# Nanobody edits against the FAD-binding domain of yeast AIM33

The target is the FAD-binding FR-type domain of the uncharacterized oxidoreductase AIM33 from Saccharomyces cerevisiae.

Target sequence: NKWVALPLSKKTRISRNTSLYCFKLKYPFERLHIPMGYHLAVRVTINGERLVRYYTPVNVPNTEGHLELVVKTYKHGVVSKYFDKLKIRQYVEFKGPLGELEYD

Starting nanobody, numbered sequentially along the chain: EVQLVESGGGLVQPGGSLTLSCAASGFNFRFVGIAWYRQAPGKKRELVAGITFEGKTKYMDSVKGRFTISRDNAKNSVYLQMNSLRAEDTAVYYCATDLLTSDADLDDPENFDLWGQGTLVTVSS

Predicted starting complex, target first:
């Protein structure tokens, strides 16, 4: 697996500190197939440092062309604070899915 | 089936020791932080210890030096070694995690979406 950069296509506020983030996949008919208990690695660059956190996508079955994340902004969060400032068409890097089989 | 199961609670005398275990199933433990919380009767649930996905630890002041949190990702488990137990440590102990992200603060119980059923620790003479 390698890092794939995807652009933010939609940001929808759910509550004061939580939003739904929709990223456009490379192909419009592409389905993100994430089994229960699997995660994506999310990488951002802050002050020249690459930082990684893990997220579980919230895609419903058969969603095509998009990757959906619900992100709550945490007081000491790293990636969640970066997402809070993220604008449409900005790119974020993803790798995965990561699950039990990739784990020793 | 996604769950956390605590074990290892029991009755001990003051000054005694117990090891609590938190076993995860249905998800890869390596990608999440885990916290131990406890709740005594009539009290609010409070953080005891937390461990991040990277292995960084945090303890409440009253247990520092007495309790040790550790993780064994190969066994999909987190442990709480409790030494020098005191009567005020009597509580139901819960493990908790946030399945959605590894970015959550471990010291806010509202950040967690998965909790175990709890294991009772009673410290009495």

All structures and changes in binding described here are predictions, and none has been measured.

## Design 1: N28P and A104P

N28P in CDR1 with A104P in CDR3 ranks far worse than the parent, here the starting nanobody. Binder Asn28 only grazes target Gly37, Gly99 and Glu100, while binder Ala104 rests against target Tyr74. The variant cannot be placed reliably. Proline restricts the backbone and removes its amide hydrogen, so either edit could distort a loop.

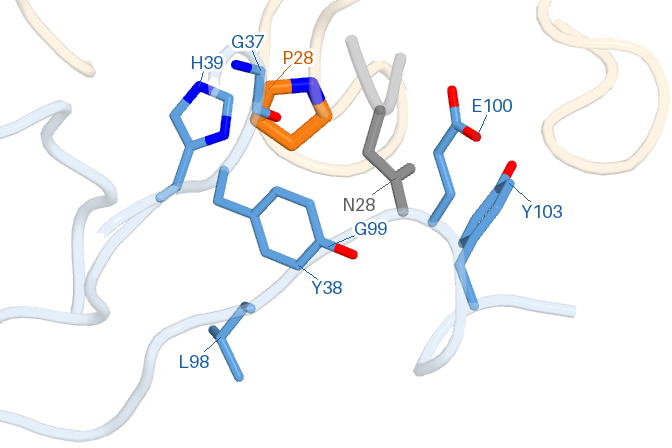
N28P, with the variant laid onto the parent's pose, shows the old side chain in gray, the new in orange, and target residues including Gly37, Gly99 and Glu100 in blue. Throughout, dashed lines are the polar contacts of just the one model drawn; the text follows the consensus of the predictions, so the two can differ.

## Design 2: R30L, F31N and D103L

With R30L, F31N and D103L, the nanobody is predicted to bind much worse, and its position becomes uncertain. In the parent's CDR1, Arg30 brushes target Tyr54, and Phe31 lies against target His39, Tyr54 and Leu98. In CDR3, Asp103 forms a salt bridge with target Arg53 and hydrogen bonds to the target's Ser80 side chain and Val78 to Ser80 backbone. Leucine cannot replace those polar bonds, though losing the Phe31 ring may also matter.

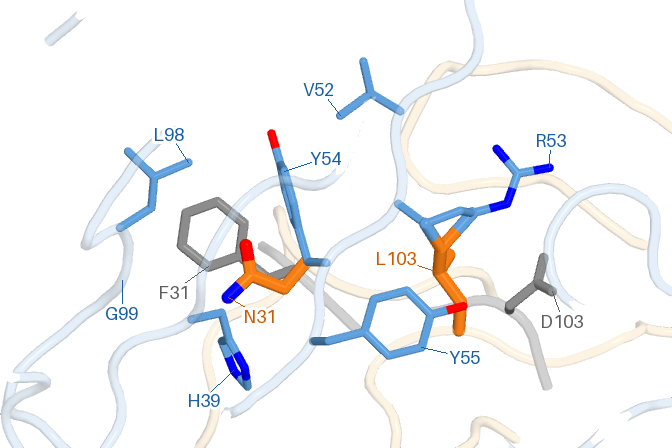
D103L and F31N are shown with target His39, Arg53, Tyr54 and Leu98.

## Design 3: A104S

A104S improves the modelled interface greatly and is carried into the new parent. This CDR3 residue touches target Tyr74 both before and after, so the contacts do not explain the gain. Serine stays small and adds a hydroxyl, which might suit the loop's shape or its exposure to water.

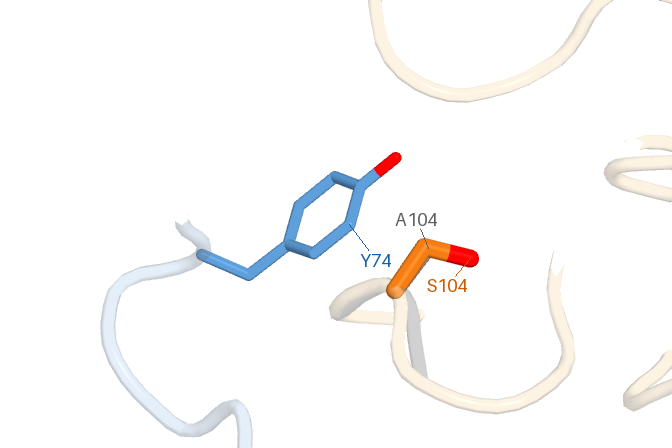
A104S is shown beside target Tyr74.

## Design 4: T101F

T101F in CDR3 is computed to be strongly unfavorable. Binder Thr101 hydrogen bonds to the backbone of target Tyr54 and fits against target Tyr55 and Tyr74. With phenylalanine, no convincing complex emerges, plausibly because the hydroxyl is gone and the ring crowds those tyrosines.

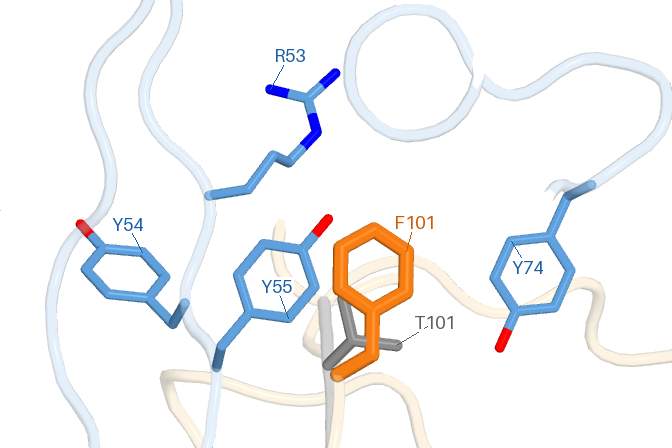
T101F is shown among target Arg53, Tyr54, Tyr55 and Tyr74.

## Design 5: L100M and D103W

The CDR3 pair L100M and D103W badly underperforms in silico, leaving the binding mode unresolved. Binder Leu100 contacts target Thr56 and shares a backbone hydrogen bond with it, which methionine could in principle keep. Replacing the carboxylate of binder Asp103 with a bulky indole seems the likelier problem, but the edits are not separated.

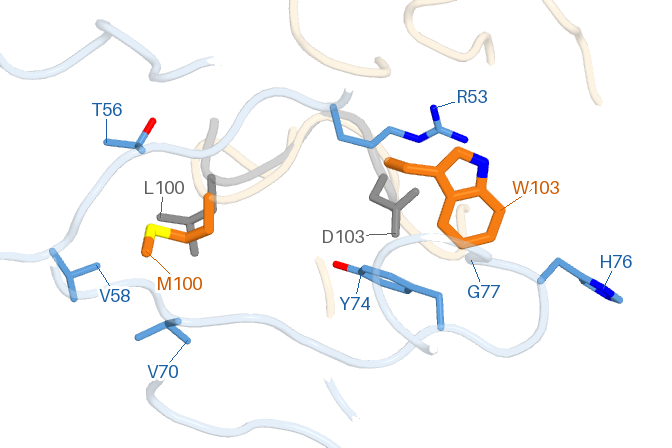
D103W and L100M are shown with target Arg53, Thr56, Tyr74 and Gly77.

## Design 6: G26Y

G26Y in CDR1 ranks about level with the parent, which stays. Binder Gly26 skims target Met36 and Gly37, whereas the tyrosine reaches target Tyr103. This extra contact at the rim brings no clear predicted benefit.

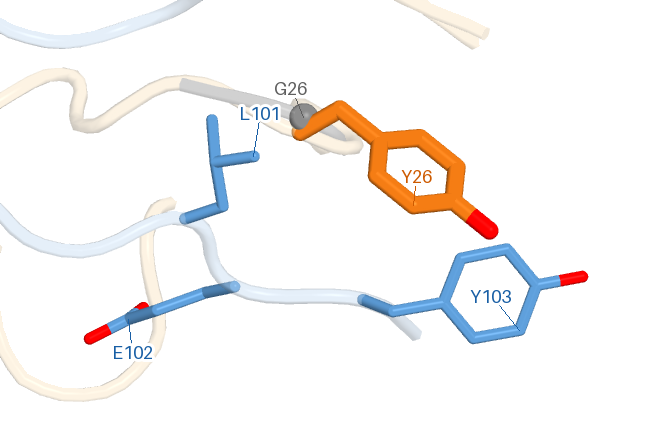
G26Y is shown near target Leu101, Glu102 and Tyr103.

## Design 7: G26Y, K58E and D113N

Combining G26Y with K58E in CDR2 and D113N in CDR3 gives a design that is predicted to bind better, and all three edits carry forward. None of the new residues holds a lasting target contact, and neither did binder Lys58 or Asp113. Since G26Y alone is neutral, the charge changes probably contribute, perhaps through loop conformation or longer-range electrostatics.

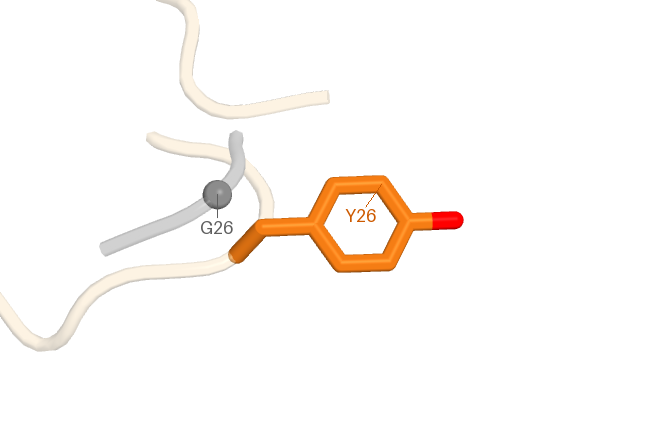
G26Y is shown with no target residue close enough to draw.

## Design 8: F31W, F53Y and S102L

The modelled interface deteriorates sharply with F31W, F53Y and S102L, and no dependable placement remains. In the parent, binder Phe31 meets target His39, Tyr54 and Leu98, and Phe53 in CDR2 leans on target Arg53 and Tyr54. Binder Ser102 bonds to the backbone of that same tyrosine through both its own backbone and its hydroxyl. Every edit adds bulk around target Tyr54, so crowding and the lost hydroxyl are both possible causes.

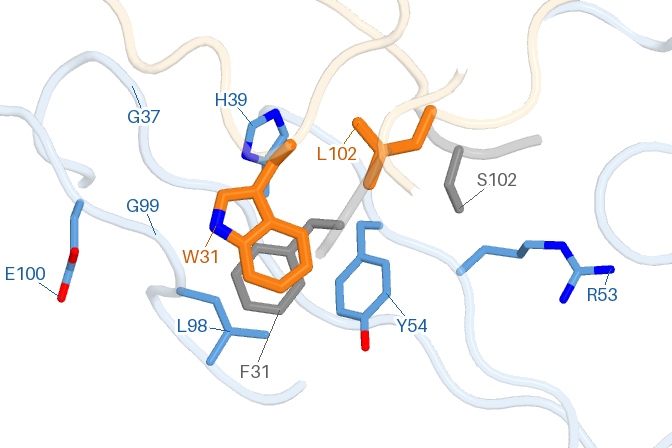
F31W and S102L are shown with target His39, Arg53, Tyr54 and Leu98.

## Design 9: F31Y, L99F and D103E

F31Y, L99F and D103E together rank far worse. Binder Tyr31 keeps the old ring's contacts and adds target Gly99, while Phe99 in CDR3 keeps a backbone hydrogen bond to target His39 and adds one to Thr56. Binder Glu103 retains the salt bridge to target Arg53 and gains a bond to target Tyr55. Elsewhere, binder Asn28 and Ser104 gain hydrogen bonds to target Glu100 and Tyr74, respectively. These richer contacts do not account for the loss.

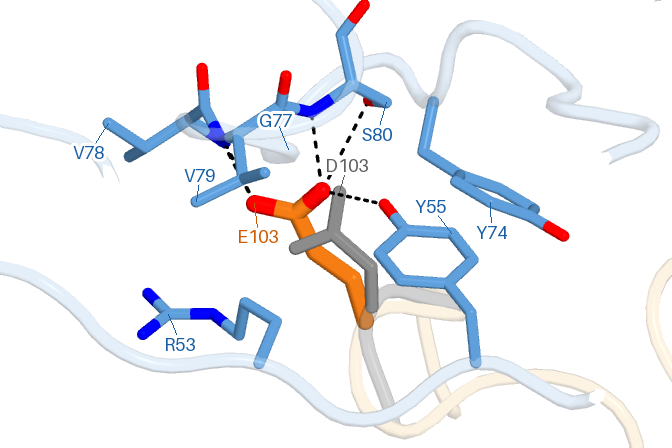
D103E is shown with target Arg53, Tyr55 and Gly77 to Ser80.

## Design 10: F27R, F53E and D103N

The combination of F27R, F53E and D103N is computed to be highly unfavorable and yields no trustworthy complex. It removes the binder rings that touch target Gly37 (Phe27 in CDR1) and target Arg53 and Tyr54 (Phe53 in CDR2). Asparagine keeps the size of binder Asp103 but lacks the charge for its salt bridge. Any of these losses could contribute.

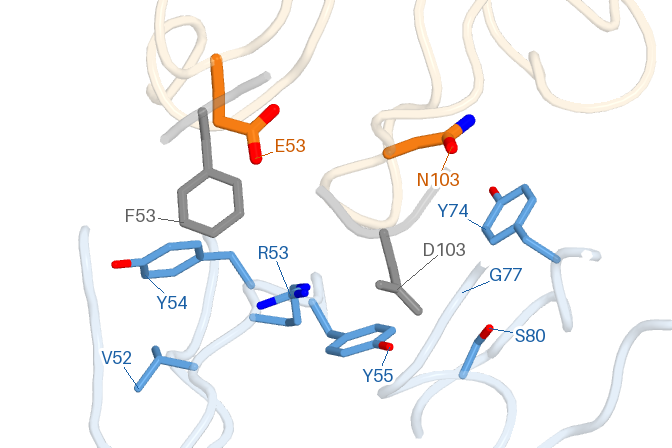
D103N and F53E are shown with target Arg53, Tyr54, Tyr55 and Ser80.

## Design 11: D103E

On its own, D103E is predicted to bind worse. The glutamate still bonds to the backbone of target Val78, Val79 and Ser80, a helical stretch whose amides likely suit a carboxylate. It gains a hydrogen bond to target Tyr55 but loses the Arg53 salt bridge and the bond to the Ser80 side chain. The longer side chain appears to fit this site less well despite its identical charge.

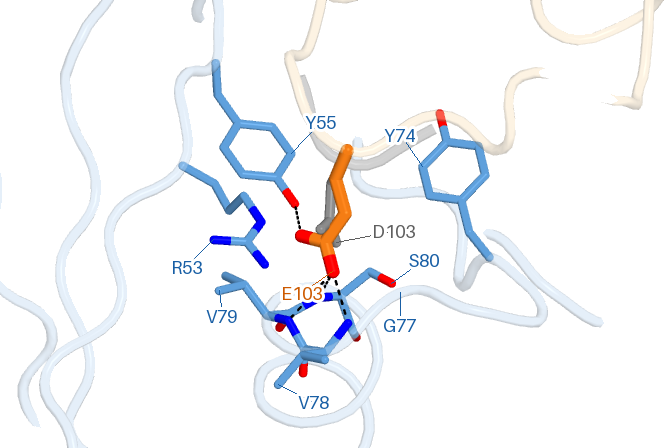
D103E is shown beside target Arg53, Tyr55, Val78, Val79 and Ser80.

## Design 12: F31Y and F112L

F31Y with F112L outperforms the parent in silico, and both edits are kept. Binder Tyr31 covers target His39, Tyr54 and Leu98 just as phenylalanine does, and CDR3 position 112 has no persistent target contact in either form. The contacts reveal neither the reason for the gain nor which edit supplies it.

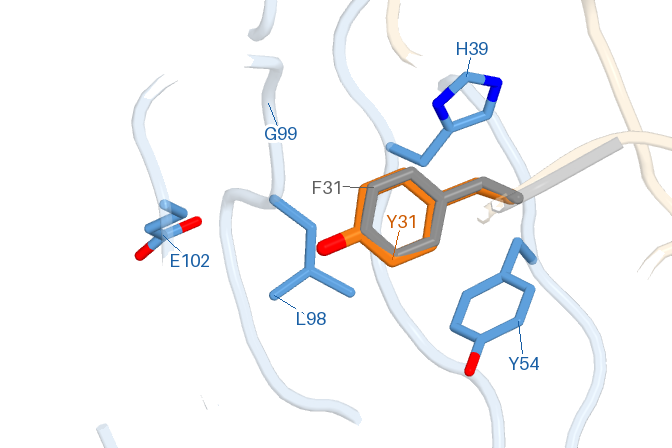
F31Y is shown against target His39, Tyr54 and Leu98.

## Design 13: Y26G and T101G

Y26G and T101G make the modelled interface deteriorate markedly. Binder position 26 stays marginal to the interface. Binder Gly101 loses the threonine's hydrogen bond to target Tyr54 and now only grazes target Tyr55 and Tyr74. Nearby contacts shift: binder Asp98 gains a bond to target Tyr74, while binder Asp103 loses one to target Tyr55. A gap and a looser CDR3 are plausible causes, although Y26G may contribute.

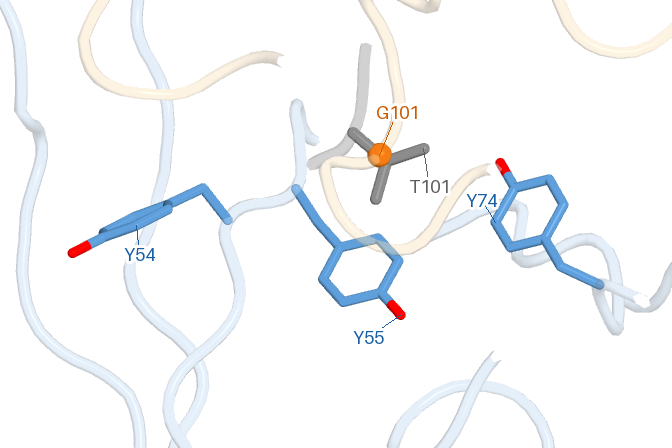
T101G is shown with target Tyr54, Tyr55 and Tyr74.

## Design 14: Y31W, T101F and N111L

The design carrying Y31W, T101F and N111L ranks much worse and has no well-defined position on the target. Binder Asn111 in CDR3 touches target Tyr74 and hydrogen bonds to target Lys72, a bond that leucine's side chain cannot make. Tryptophan enlarges the ring facing target His39 and Tyr54. T101F is already very unfavorable alone, so little can be concluded about the other edits.

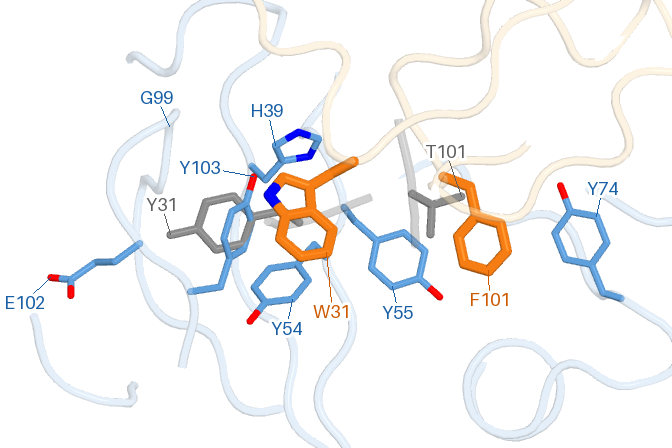
T101F and Y31W are shown with target His39, Tyr54, Tyr55 and Tyr74.

## Design 15: Y31L

Y31L alone is predicted to bind far worse. Binder Leu31 still reaches target His39, Tyr54 and Leu98, though binder Leu99 loses its contact with target Met36. A flat aromatic ring probably matches the target's histidine and tyrosine better than a branched aliphatic side chain does.

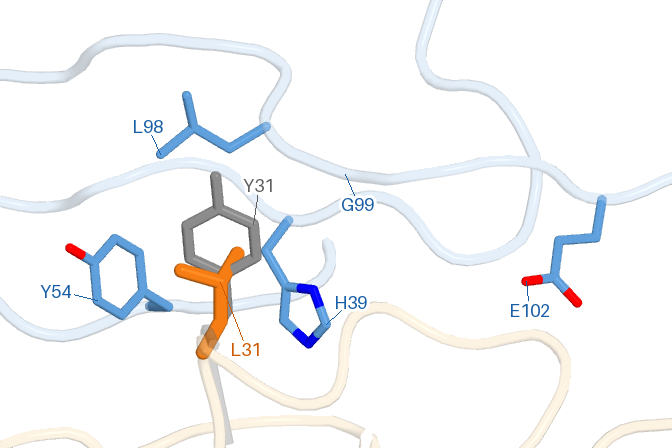
Y31L is shown facing target His39, Tyr54 and Leu98.

## Design 16: D103I

D103I underperforms in silico by a wide margin, with no credible bound arrangement. Isoleucine cannot reproduce the salt bridge from binder Asp103 to target Arg53, or its hydrogen bonds to target Tyr55 and Val78 to Ser80. This isolated edit supports the inference that the site needs polar bonding, which hydrophobic bulk cannot replace.

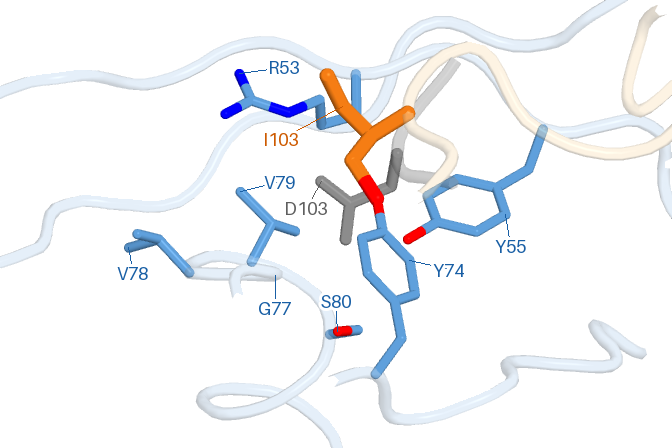
D103I is shown with target Arg53, Tyr55 and Gly77 to Ser80.

## Design 17: T101Y, D105A and N111W

Together, the CDR3 edits T101Y, D105A and N111W are computed to be very unfavorable. Binder Tyr101 touches target Arg53, Tyr55 and Tyr74 but lacks the bond to Tyr54. Binder Ala105 trades hydrogen bonds with target Lys75 and His76 for contact with Tyr74. Binder Trp111 lies against target Thr18 and Lys72 without the former hydrogen bond. New interactions, including a salt bridge from binder Asp108 to target Lys72, apparently do not offset these losses.

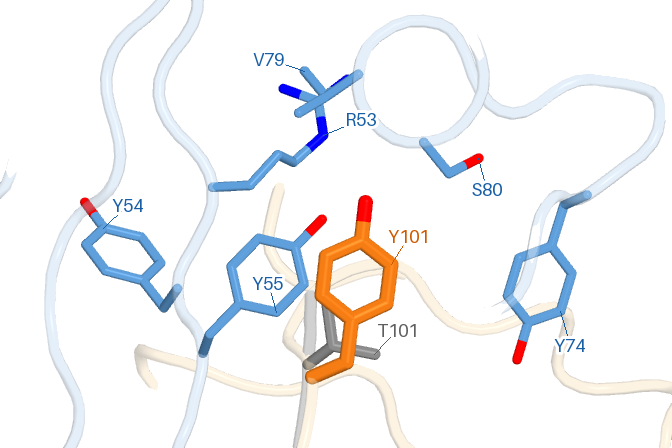
T101Y is shown among target Arg53, Tyr54, Tyr55 and Tyr74.

## Design 18: N28R and Y31F

Predicted binding is essentially unchanged by N28R and Y31F in CDR1, so the parent stays. Binder Arg28 touches target Glu100 as asparagine does, without forming a salt bridge. Binder Phe31 keeps target His39, Tyr54 and Leu98 and adds Gly99. Unless the edits cancel out, the tyrosine's hydroxyl seems to matter little.

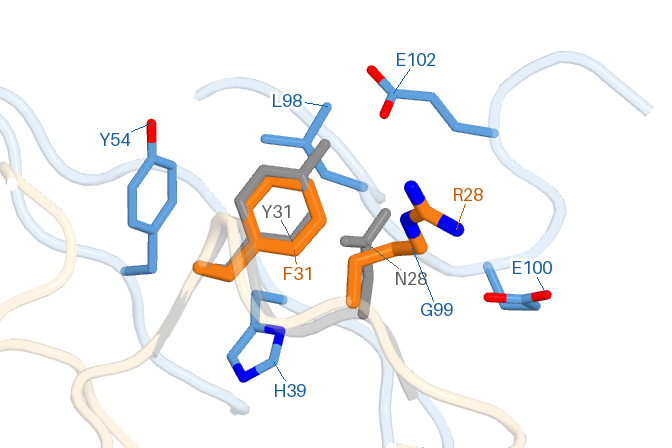
Y31F and N28R are shown with target His39, Tyr54, Leu98 and Glu100.

## The final design and what the predictions favor

Design 12 is the best overall. It carries G26Y, F31Y, K58E, A104S, F112L and D113N, ranks far better than the start, and has a confidently modelled interface.

Final sequence: EVQLVESGGGLVQPGGSLTLSCAASYFNFRYVGIAWYRQAPGKKRELVAGITFEGKTEYMDSVKGRFTISRDNAKNSVYLQMNSLRAEDTAVYYCATDLLTSDSDLDDPENLNLWGQGTLVTVSS

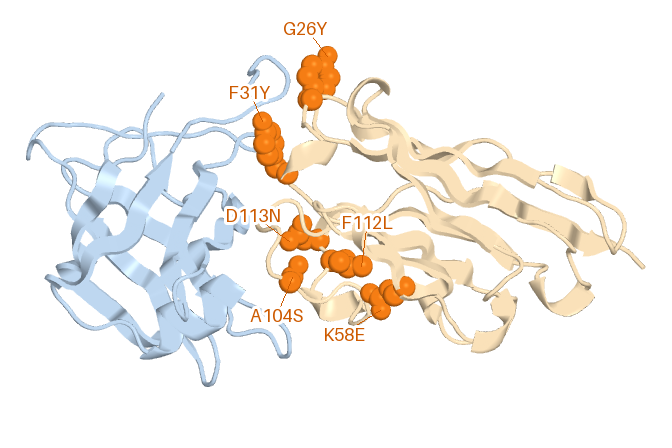
The final complex is shown with the target in pale blue, the binder in pale orange and the side chains that differ from the start as orange spheres.

The predictions favor a CDR3 whose backbone, at Leu99, Leu100 and Ser102, hydrogen bonds to target His39, Thr56 and Tyr54, respectively. Along this loop they prefer compact polar side chains. Binder position 103 does best as aspartate, facing target Arg53 and the Val78 to Ser80 helix. Binder 101 does best as threonine and 104 as serine, both beside target Tyr74. Binder Asp105 and Asn111 supply further hydrogen bonds, though neither is tested alone.

Outside CDR3, the predictions favor tyrosine or phenylalanine at binder position 31, against target His39, Tyr54 and Leu98, with binder Phe27 and Phe53 adding contact. They disfavor leucine at binder 31, a large ring at 101, and lengthening or removing the carboxylate at 103. Prolines at binder 28 and 104, glycine at 101, and hydrophobic replacements at 102, 105 and 111 also look risky, though that evidence comes only from combined edits.